The starting design was a nanobody of 113 residues, set against the flagellar protein FlgP from Alteromonadales.

Target sequence: MEPQDYPVLSAIGYAPIKAQRGATDSTKMLMAIKASKLDAYRELTEQVYGQKVDGSQTLSNFILSDERLSSSVQGVIRGARVIKSYPVGDDLYATELELDFKRVYDIYLSTARPKRVKDVHYY

Starting binder sequence: DVQLVESGGGLVQPGGSLRLSCAASESISGINSLAWYRQGPGEQRELVAVIRNRRPTIYADSVKGRFTISRDNAKNMVYLLMSNLRPEDTAVYYCNRNPSTPWGQGTQVTVSS

Modelled complex:
Amino acid sequence: MEPQDYPVLSAIGYAPIKAQRGATDSTKMLMAIKASKLDAYRELTEQVYGQKVDGSQTLSNFILSDERLSSSVQGVIRGARVIKSYPVGDDLYATELELDFKRVYDIYLSTARPKRVKDVHYY
Amino acid sequence: DVQLVESGGGLVQPGGSLRLSCAASESISGINSLAWYRQGPGEQRELVAVIRNRRPTIYADSVKGRFTISRDNAKNMVYLLMSNLRPEDTAVYYCNRNPSTPWGQGTQVTVSS
């Protein structure tokens, strides 16, 4: 029926601080925070799309052909929980994200699976 | 979980070179970022370098221009080429994808005359 337990996915993103644009150290820090979060989202998206949802098929197999699924999954990814957000040494900022894959799988079930006419009868 | 095992450390004179290796237990082609960290005696662990898919590598200022991080996805390896080594580079070096995941044993680098 469905997976026994869902993984809790974690991702980390990094951005340099000093190389950011800005007139002040505070502005550069704000830019680095944003950039590190975006970098973390990139990794998290790759992990989410690589998760198996139907036998050996990954979520990525279904995303290209279903814009509603794609949009909904991206909404969940954008809402991932920030575990930690912190400077690393003098020149880097890091953001760690966490996402319970059950939230994505529930969208897959409600968006992609029920619309198929062939297999729901014994599920 | 991907296990990462560090190797290639040793004793080297100031100005010398050393290449560290990080062997992964599984494919790393789907891992966006991989990094080297180091911890000197009595110090906190600090980030040294990060390699990322389709983004520029990042180096700590203290190693910029002297160290080069690289990865070989086909061999499931991450490397750190260290050049012009200084005594302050003495540390245990660790490879990890995320500071929240378990750390390996690390590999000791000692720079001493």

Residues are numbered sequentially along each chain, not by an antibody scheme. Every structure and binding effect described here was computed, not measured.

The binder lay across a helix and neighbouring strands of the target. At the helix, binder N32 and S33 in CDR1 met target E43, and R52 in CDR2 formed a salt bridge with target D39. On the strands, binder L47 in the framework and V50 and I58 in CDR2 gathered around target Y14, with L47 also reaching target V88 and I58 reaching target L92. In CDR3, N98 and P99 rested on target I12, and S100 hydrogen-bonded to target E96.

Each variant was built from and compared with the reference, the best design up to that point. All replacements were in the binder.

## Variant 1: S33→T

S33, in CDR1, formed a hydrogen bond with target E43. The predicted consequence of S33→T was strengthened binding. Threonine kept the bond, and neighbouring binder N32 gained its own to E43. The added methyl group may have steadied the loop against this glutamate. The variant became the reference.

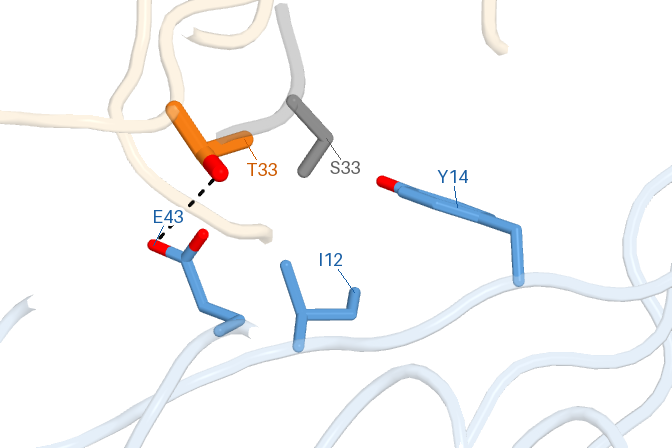
S33→T beside target I12, Y14 and E43, with the old side chain gray, the new one orange and target residues blue, as in all close-ups. Each close-up shows one of several predicted models, with close polar atoms joined by dashes; the text follows the consensus of the predictions, so the two can differ.

## Variant 2: I58→L + P99→V

I58, in CDR2, lay against target Y14 and L92, while P99, in CDR3, touched target I12. The binder with both replacements was predicted to underperform the reference by a wide margin. No reliable pose emerged. Leucine moves a branch point and valine removes proline's backbone constraint, so either could have disturbed the fit. Neither was kept.

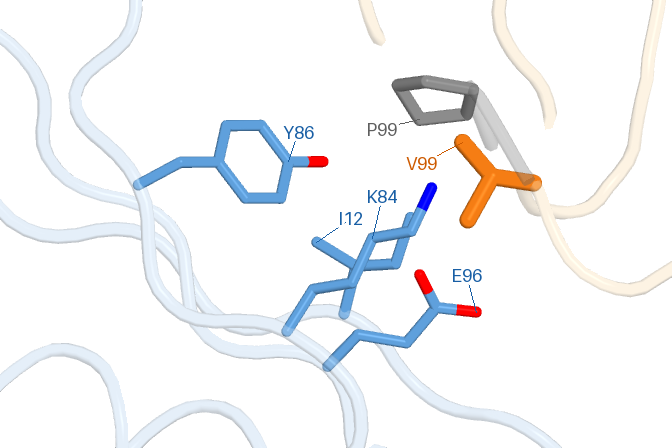
P99→V with target I12, K84, Y86 and E96.

## Variant 3: I58→V

Here I58 alone was replaced, at its contact with target Y14 and L92. With valine, binding was likely to be much poorer, and the binder could not be placed with confidence. Valine is only one carbon smaller, which suggested that isoleucine's full reach was needed to meet these two hydrophobic side chains. I58 stayed.

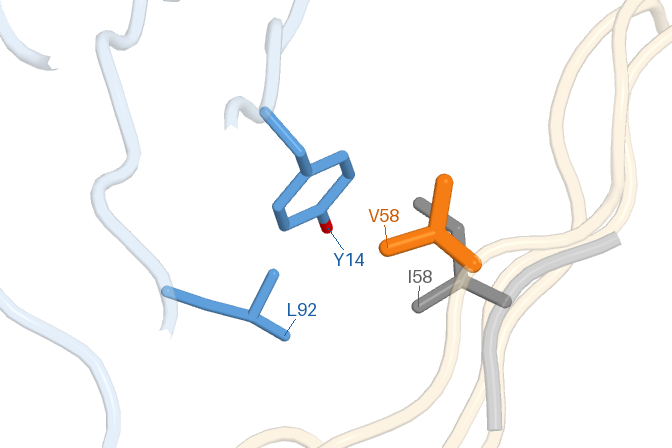
I58→V with target Y14 and L92.

## Variant 4: S100→H

S100, in CDR3, hydrogen-bonded to target E96. The modelled consequence of S100→H was weakened binding. Histidine only grazed target S10, I83 and E96, and binder D61 now lay near the like-charged target D91. The ring probably could not reproduce the small hydroxyl's bond, and the two aspartates may have added repulsion. The replacement was dropped.

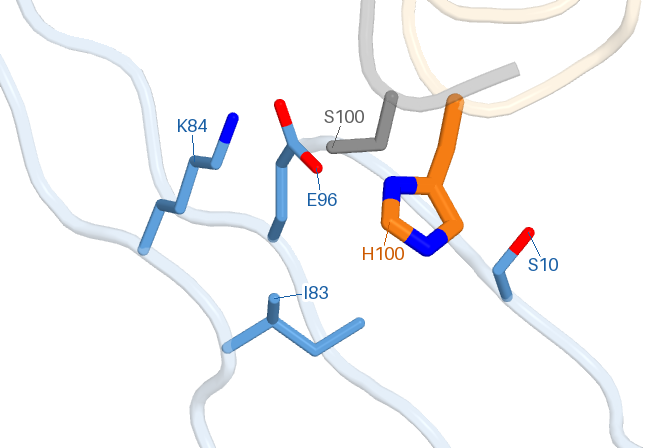
S100→H with target S10, I83, K84 and E96.

## Variant 5: N98→Q

In the reference, N98 of CDR3 touched target I12 and hydrogen-bonded to target S10. The binder with N98→Q was predicted to outbind the reference. Glutamine kept the I12 contact and, being one methylene longer, hydrogen-bonded to target Y14 instead.

The pose shifted as well. Binder P99 settled against target S10, binder S100 lost its bond to target E96, and binder D61 came up against target D91 despite their shared charge. The link to Y14 and the new seating apparently outweighed these costs. Q98 was carried forward alongside T33.

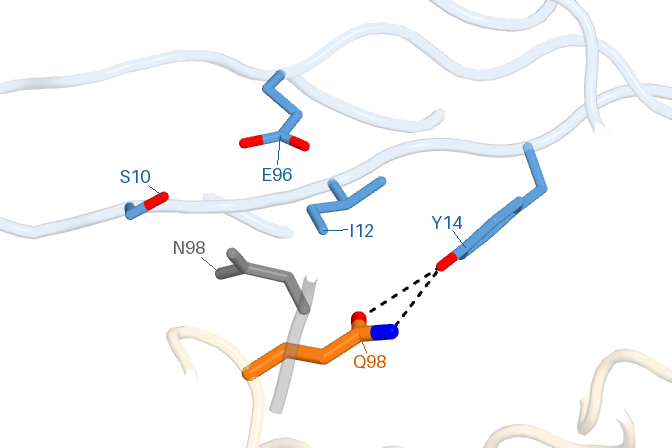
N98→Q with target S10, I12, Y14 and E96.

## Variant 6: N32→L + V50→G

N32, in CDR1, bonded to target E43 and touched Q47, and V50, in CDR2, rested on target Y14. With leucine and glycine in their places, binding was expected to be far poorer. The model gave no dependable arrangement of the complex. A polar contact and a hydrophobic one had been removed together, so the loss could not be assigned to either. The reference was unchanged.

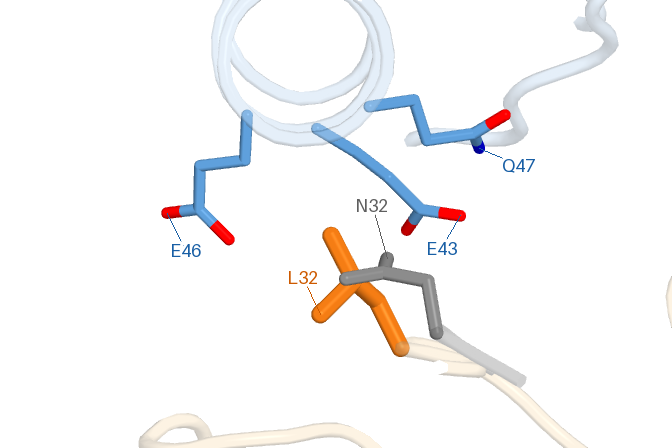
N32→L with target E43, E46 and Q47.

## Variant 7: R54→K + P99→S

R54, in CDR2, lay along target E46 and formed a salt bridge with it, while P99 touched target S10. The computed consequence of the paired replacement was greatly weakened binding, with no trustworthy pose. Lysine keeps the charge but lacks arginine's broad hydrogen-bonding head, and serine may have loosened CDR3. Either could have been responsible, and both were discarded.

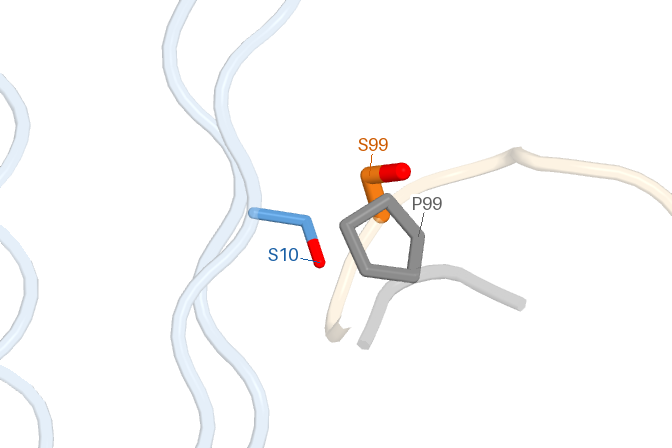
P99→S with target S10.

## Variant 8: I58→R

I58 still spanned target Y14 and L92. The binder with arginine there was predicted to fall far below the reference, and its position on the target was uncertain. A long, charged side chain was probably a poor fit for this hydrophobic patch. Since valine had also fared badly, charge could not be the whole explanation at this position. Isoleucine was retained.

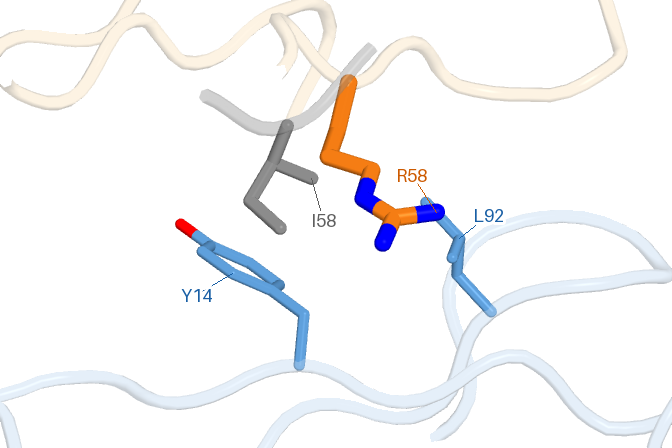
I58→R with target Y14 and L92.

## Variant 9: I58→A

The same residue, between target Y14 and L92, was next replaced by alanine. Binding was likely to be much poorer, and again no convincing pose was found. A lone methyl group would leave most of the space unfilled. Together, the three single replacements pointed to a need for isoleucine's particular size and shape, and the reference kept it.

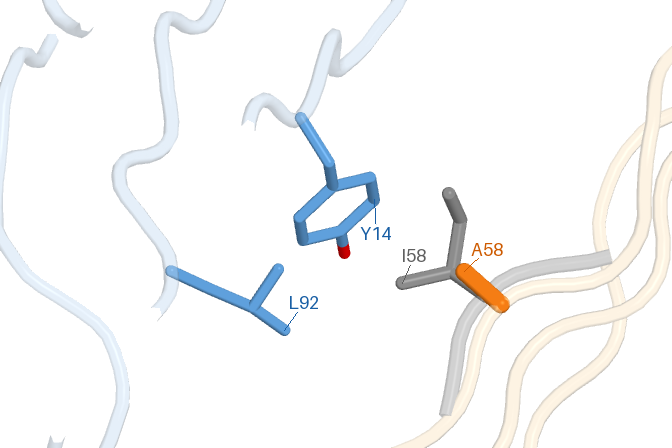
I58→A, overlaid on the reference pose, with target Y14 and L92.

## Variant 10: T33→H

T33, in CDR1, hydrogen-bonded to target E43. The predicted consequence of T33→H was roughly preserved binding. Histidine maintained the bond and also pressed against target I12 and E43, but binder P99 lost touch with target S10. The gain and the loss may have cancelled. The position had room for a larger hydrogen-bonding residue, but with no clear benefit, T33 remained.

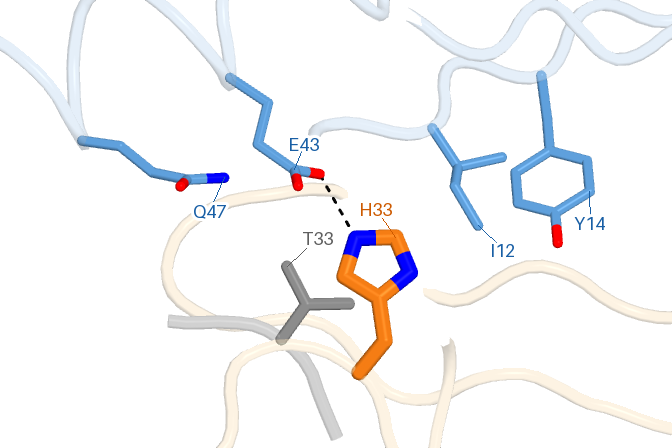
T33→H with target I12, Y14, E43 and Q47.

## Variant 11: R54→M + Y59→W

R54 made its salt bridge with target E46, whereas Y59, just beyond I58, only brushed target L92. The binder with both replacements was expected to underperform the reference. Methionine scarcely reached E46, and tryptophan made no more of L92 than tyrosine had. Loss of the charge pair was the likelier cause, although it was not tested alone. Neither replacement was adopted.

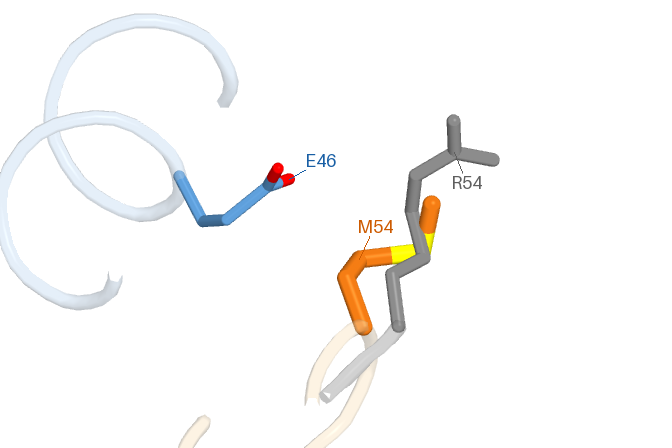
R54→M with target E46.

## Variant 12: R52→H

R52, in CDR2, formed a salt bridge with target D39. With R52→H, predicted binding was far poorer, and the complex could not be modelled confidently. Histidine is shorter than arginine and mostly uncharged at neutral pH, so it probably could not sustain the pairing with the aspartate. R52 was kept.

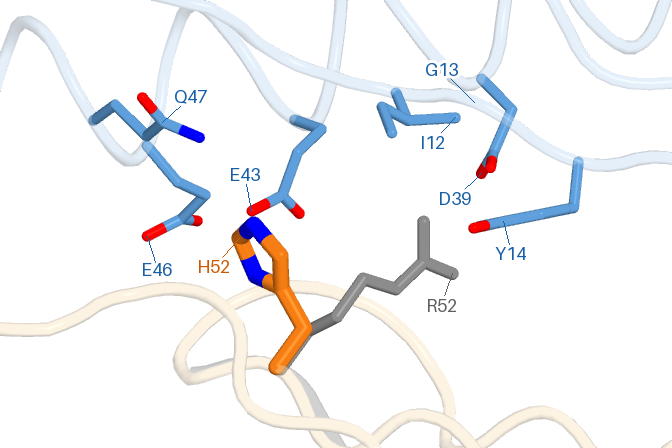
R52→H, overlaid on the reference pose, with target residues including Y14, D39, E43 and E46.

## Variant 13: N32→Y + N53→I

N32 bonded to target E43 and touched Q47, while N53, in CDR2, made only glancing contact with target E46. The modelled consequence of the two replacements was greatly strengthened binding. Tyrosine lay against target E46 and Q47, and isoleucine remained at the margin of E46. Neither position 32 nor binder T33 now bonded to E43.

An aromatic ring covering the helix surface may have been worth more than those hydrogen bonds. The contacts pointed toward Y32, but I53 could also have helped, perhaps by shaping CDR2. Both entered the reference.

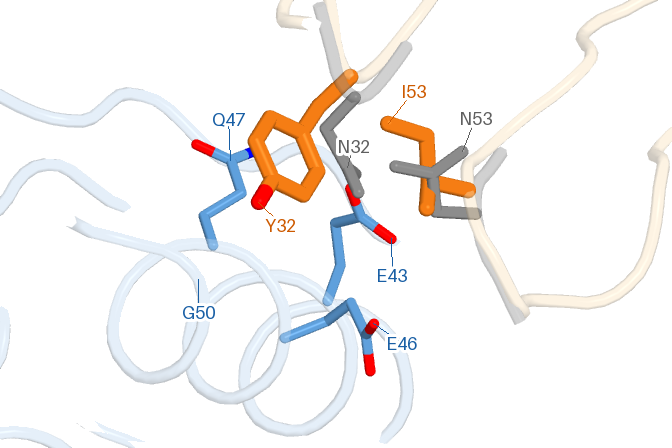
N32→Y + N53→I with target E43, E46, Q47 and G50.

## Variant 14: Y32→H + V50→I

Y32 covered target E46 and Q47, and V50 touched target Y14. The binder with both replacements was predicted to bind far less well than the reference. Histidine bonded to target E43 and kept Q47 but gave up E46. Isoleucine still touched Y14, yet binder L47 lost its contact there, and binder P99 parted from target S10. The smaller ring may have covered too little helix, or the larger residue at 50 may have crowded the cluster around Y14. The pair was set aside.

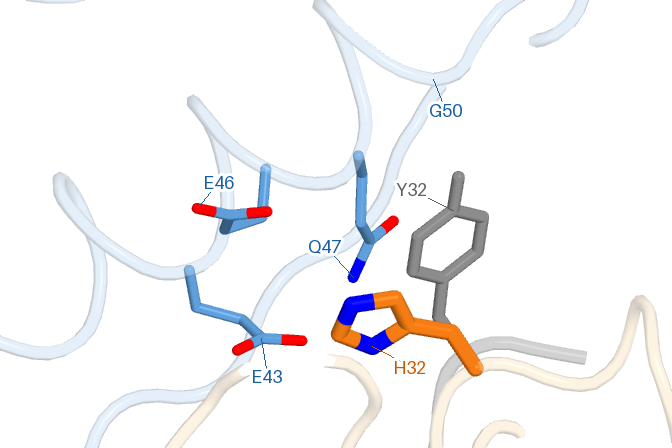
Y32→H with target E43, E46, Q47 and G50.

## Variant 15: Y32→W

Y32 alone was now replaced, at its contact with target E46 and Q47. With tryptophan, binding was likely to be comparable. The larger ring kept both contacts and extended to target G50. This suggested that a broad aromatic face mattered more than tyrosine's hydroxyl, and that further area added little. Y32 stayed in the reference.

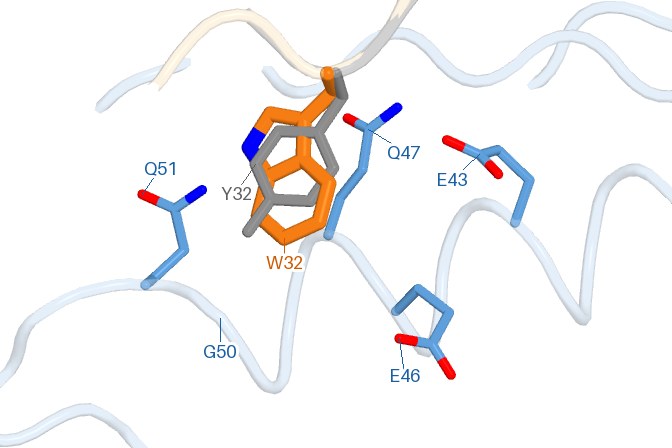
Y32→W with target E43, E46, Q47, G50 and Q51.

## Variant 16: Q98→N

Q98 touched target I12 and hydrogen-bonded to target Y14. The predicted consequence of restoring the original asparagine was greatly weakened binding. N98 kept I12 but lost the bond to Y14, and the pose shifted. Binder Y32 left target Q47, bonding to D39 and touching R42 and E43, while binder R54 and R55 lost their salt bridges to target E46 and E43, respectively.

Glutamine had now been favored in two backgrounds. Its extra length seemed to help seat the whole binder, including residues over the helix, and it was retained.

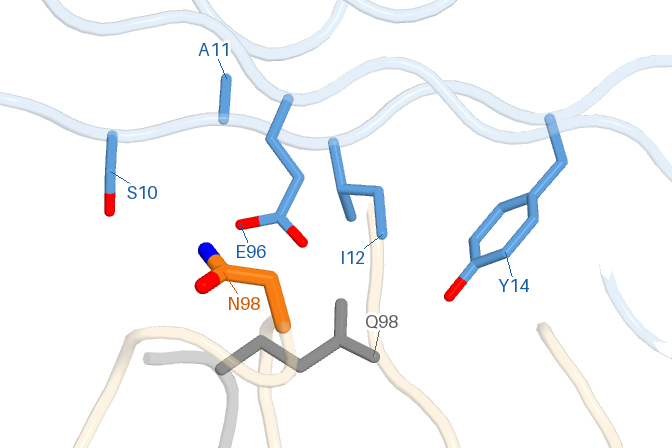
Q98→N with target S10, A11, I12, Y14 and E96.

## Variant 17: R55→F + I58→P

R55, in CDR2, formed salt bridges with target D39 and E43 and lay against R42 and E43. I58 met target Y14 and L92. The binder with both replacements was expected to underperform the reference severely, and no credible pose was obtained. Phenylalanine cannot pair with the acids, and proline could have distorted the backbone. Because the other replacements of I58 were already damaging, the cost of losing R55 remained unknown. Neither was kept.

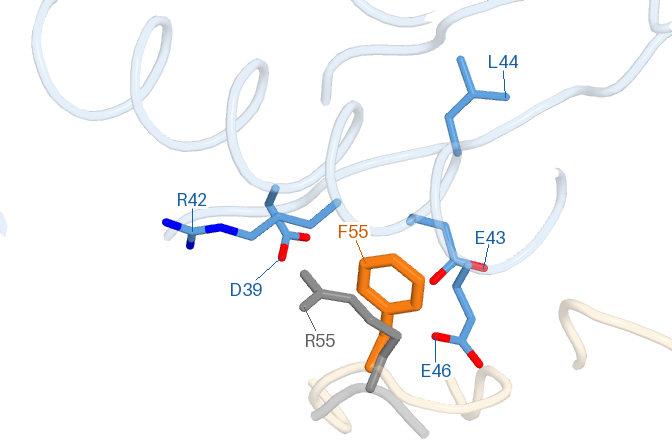
R55→F, overlaid on the reference pose, with target D39, R42, E43, L44 and E46.

## The final design

The best design was variant 13, carrying N32→Y + S33→T + N53→I + N98→Q. It was predicted to bind far better than the starting design, and its interface was modelled with confidence.

Final binder sequence: DVQLVESGGGLVQPGGSLRLSCAASESISGIYTLAWYRQGPGEQRELVAVIRIRRPTIYADSVKGRFTISRDNAKNMVYLLMSNLRPEDTAVYYCNRQPSTPWGQGTQVTVSS

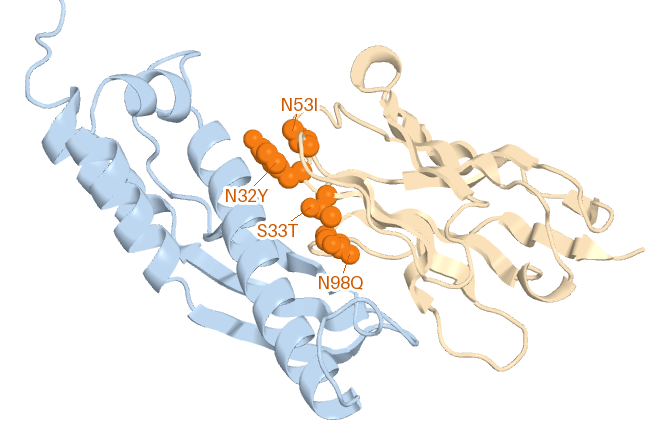
The final complex, with the target pale blue, the binder pale orange and the side chains that differ from the start as orange spheres.

## What the target wants from a binder

On the target's strands, the predictions favored a closely fitted hydrophobic cluster of binder L47, V50 and I58 around target Y14, extending to V88 and L92. Position 58 needed isoleucine among the residues tried, while V50 was changed only in pairs and L47 not at all. Beside this cluster, glutamine at binder 98 touched target I12 and reached Y14 with a hydrogen bond. Binder P99 rested on target S10, and both paired variants that replaced it fared badly.

On the helix, the predictions favored arginines facing the acids: binder R52 at target D39, R54 at E46, and R55 at D39 and E43. Only R52 was tested alone. They also favored a large aromatic residue at binder 32, tyrosine or tryptophan, over target E46 and Q47. Threonine at binder 33 did better than serine and about as well as histidine, while the contribution of I53 was unresolved.

The predictions argued against shrinking or charging position 58, shortening Q98, giving up the CDR2 arginines, or placing histidine at 100. The like charges of binder D61 and target D91 remained close in the final design, a possible liability that no replacement tested.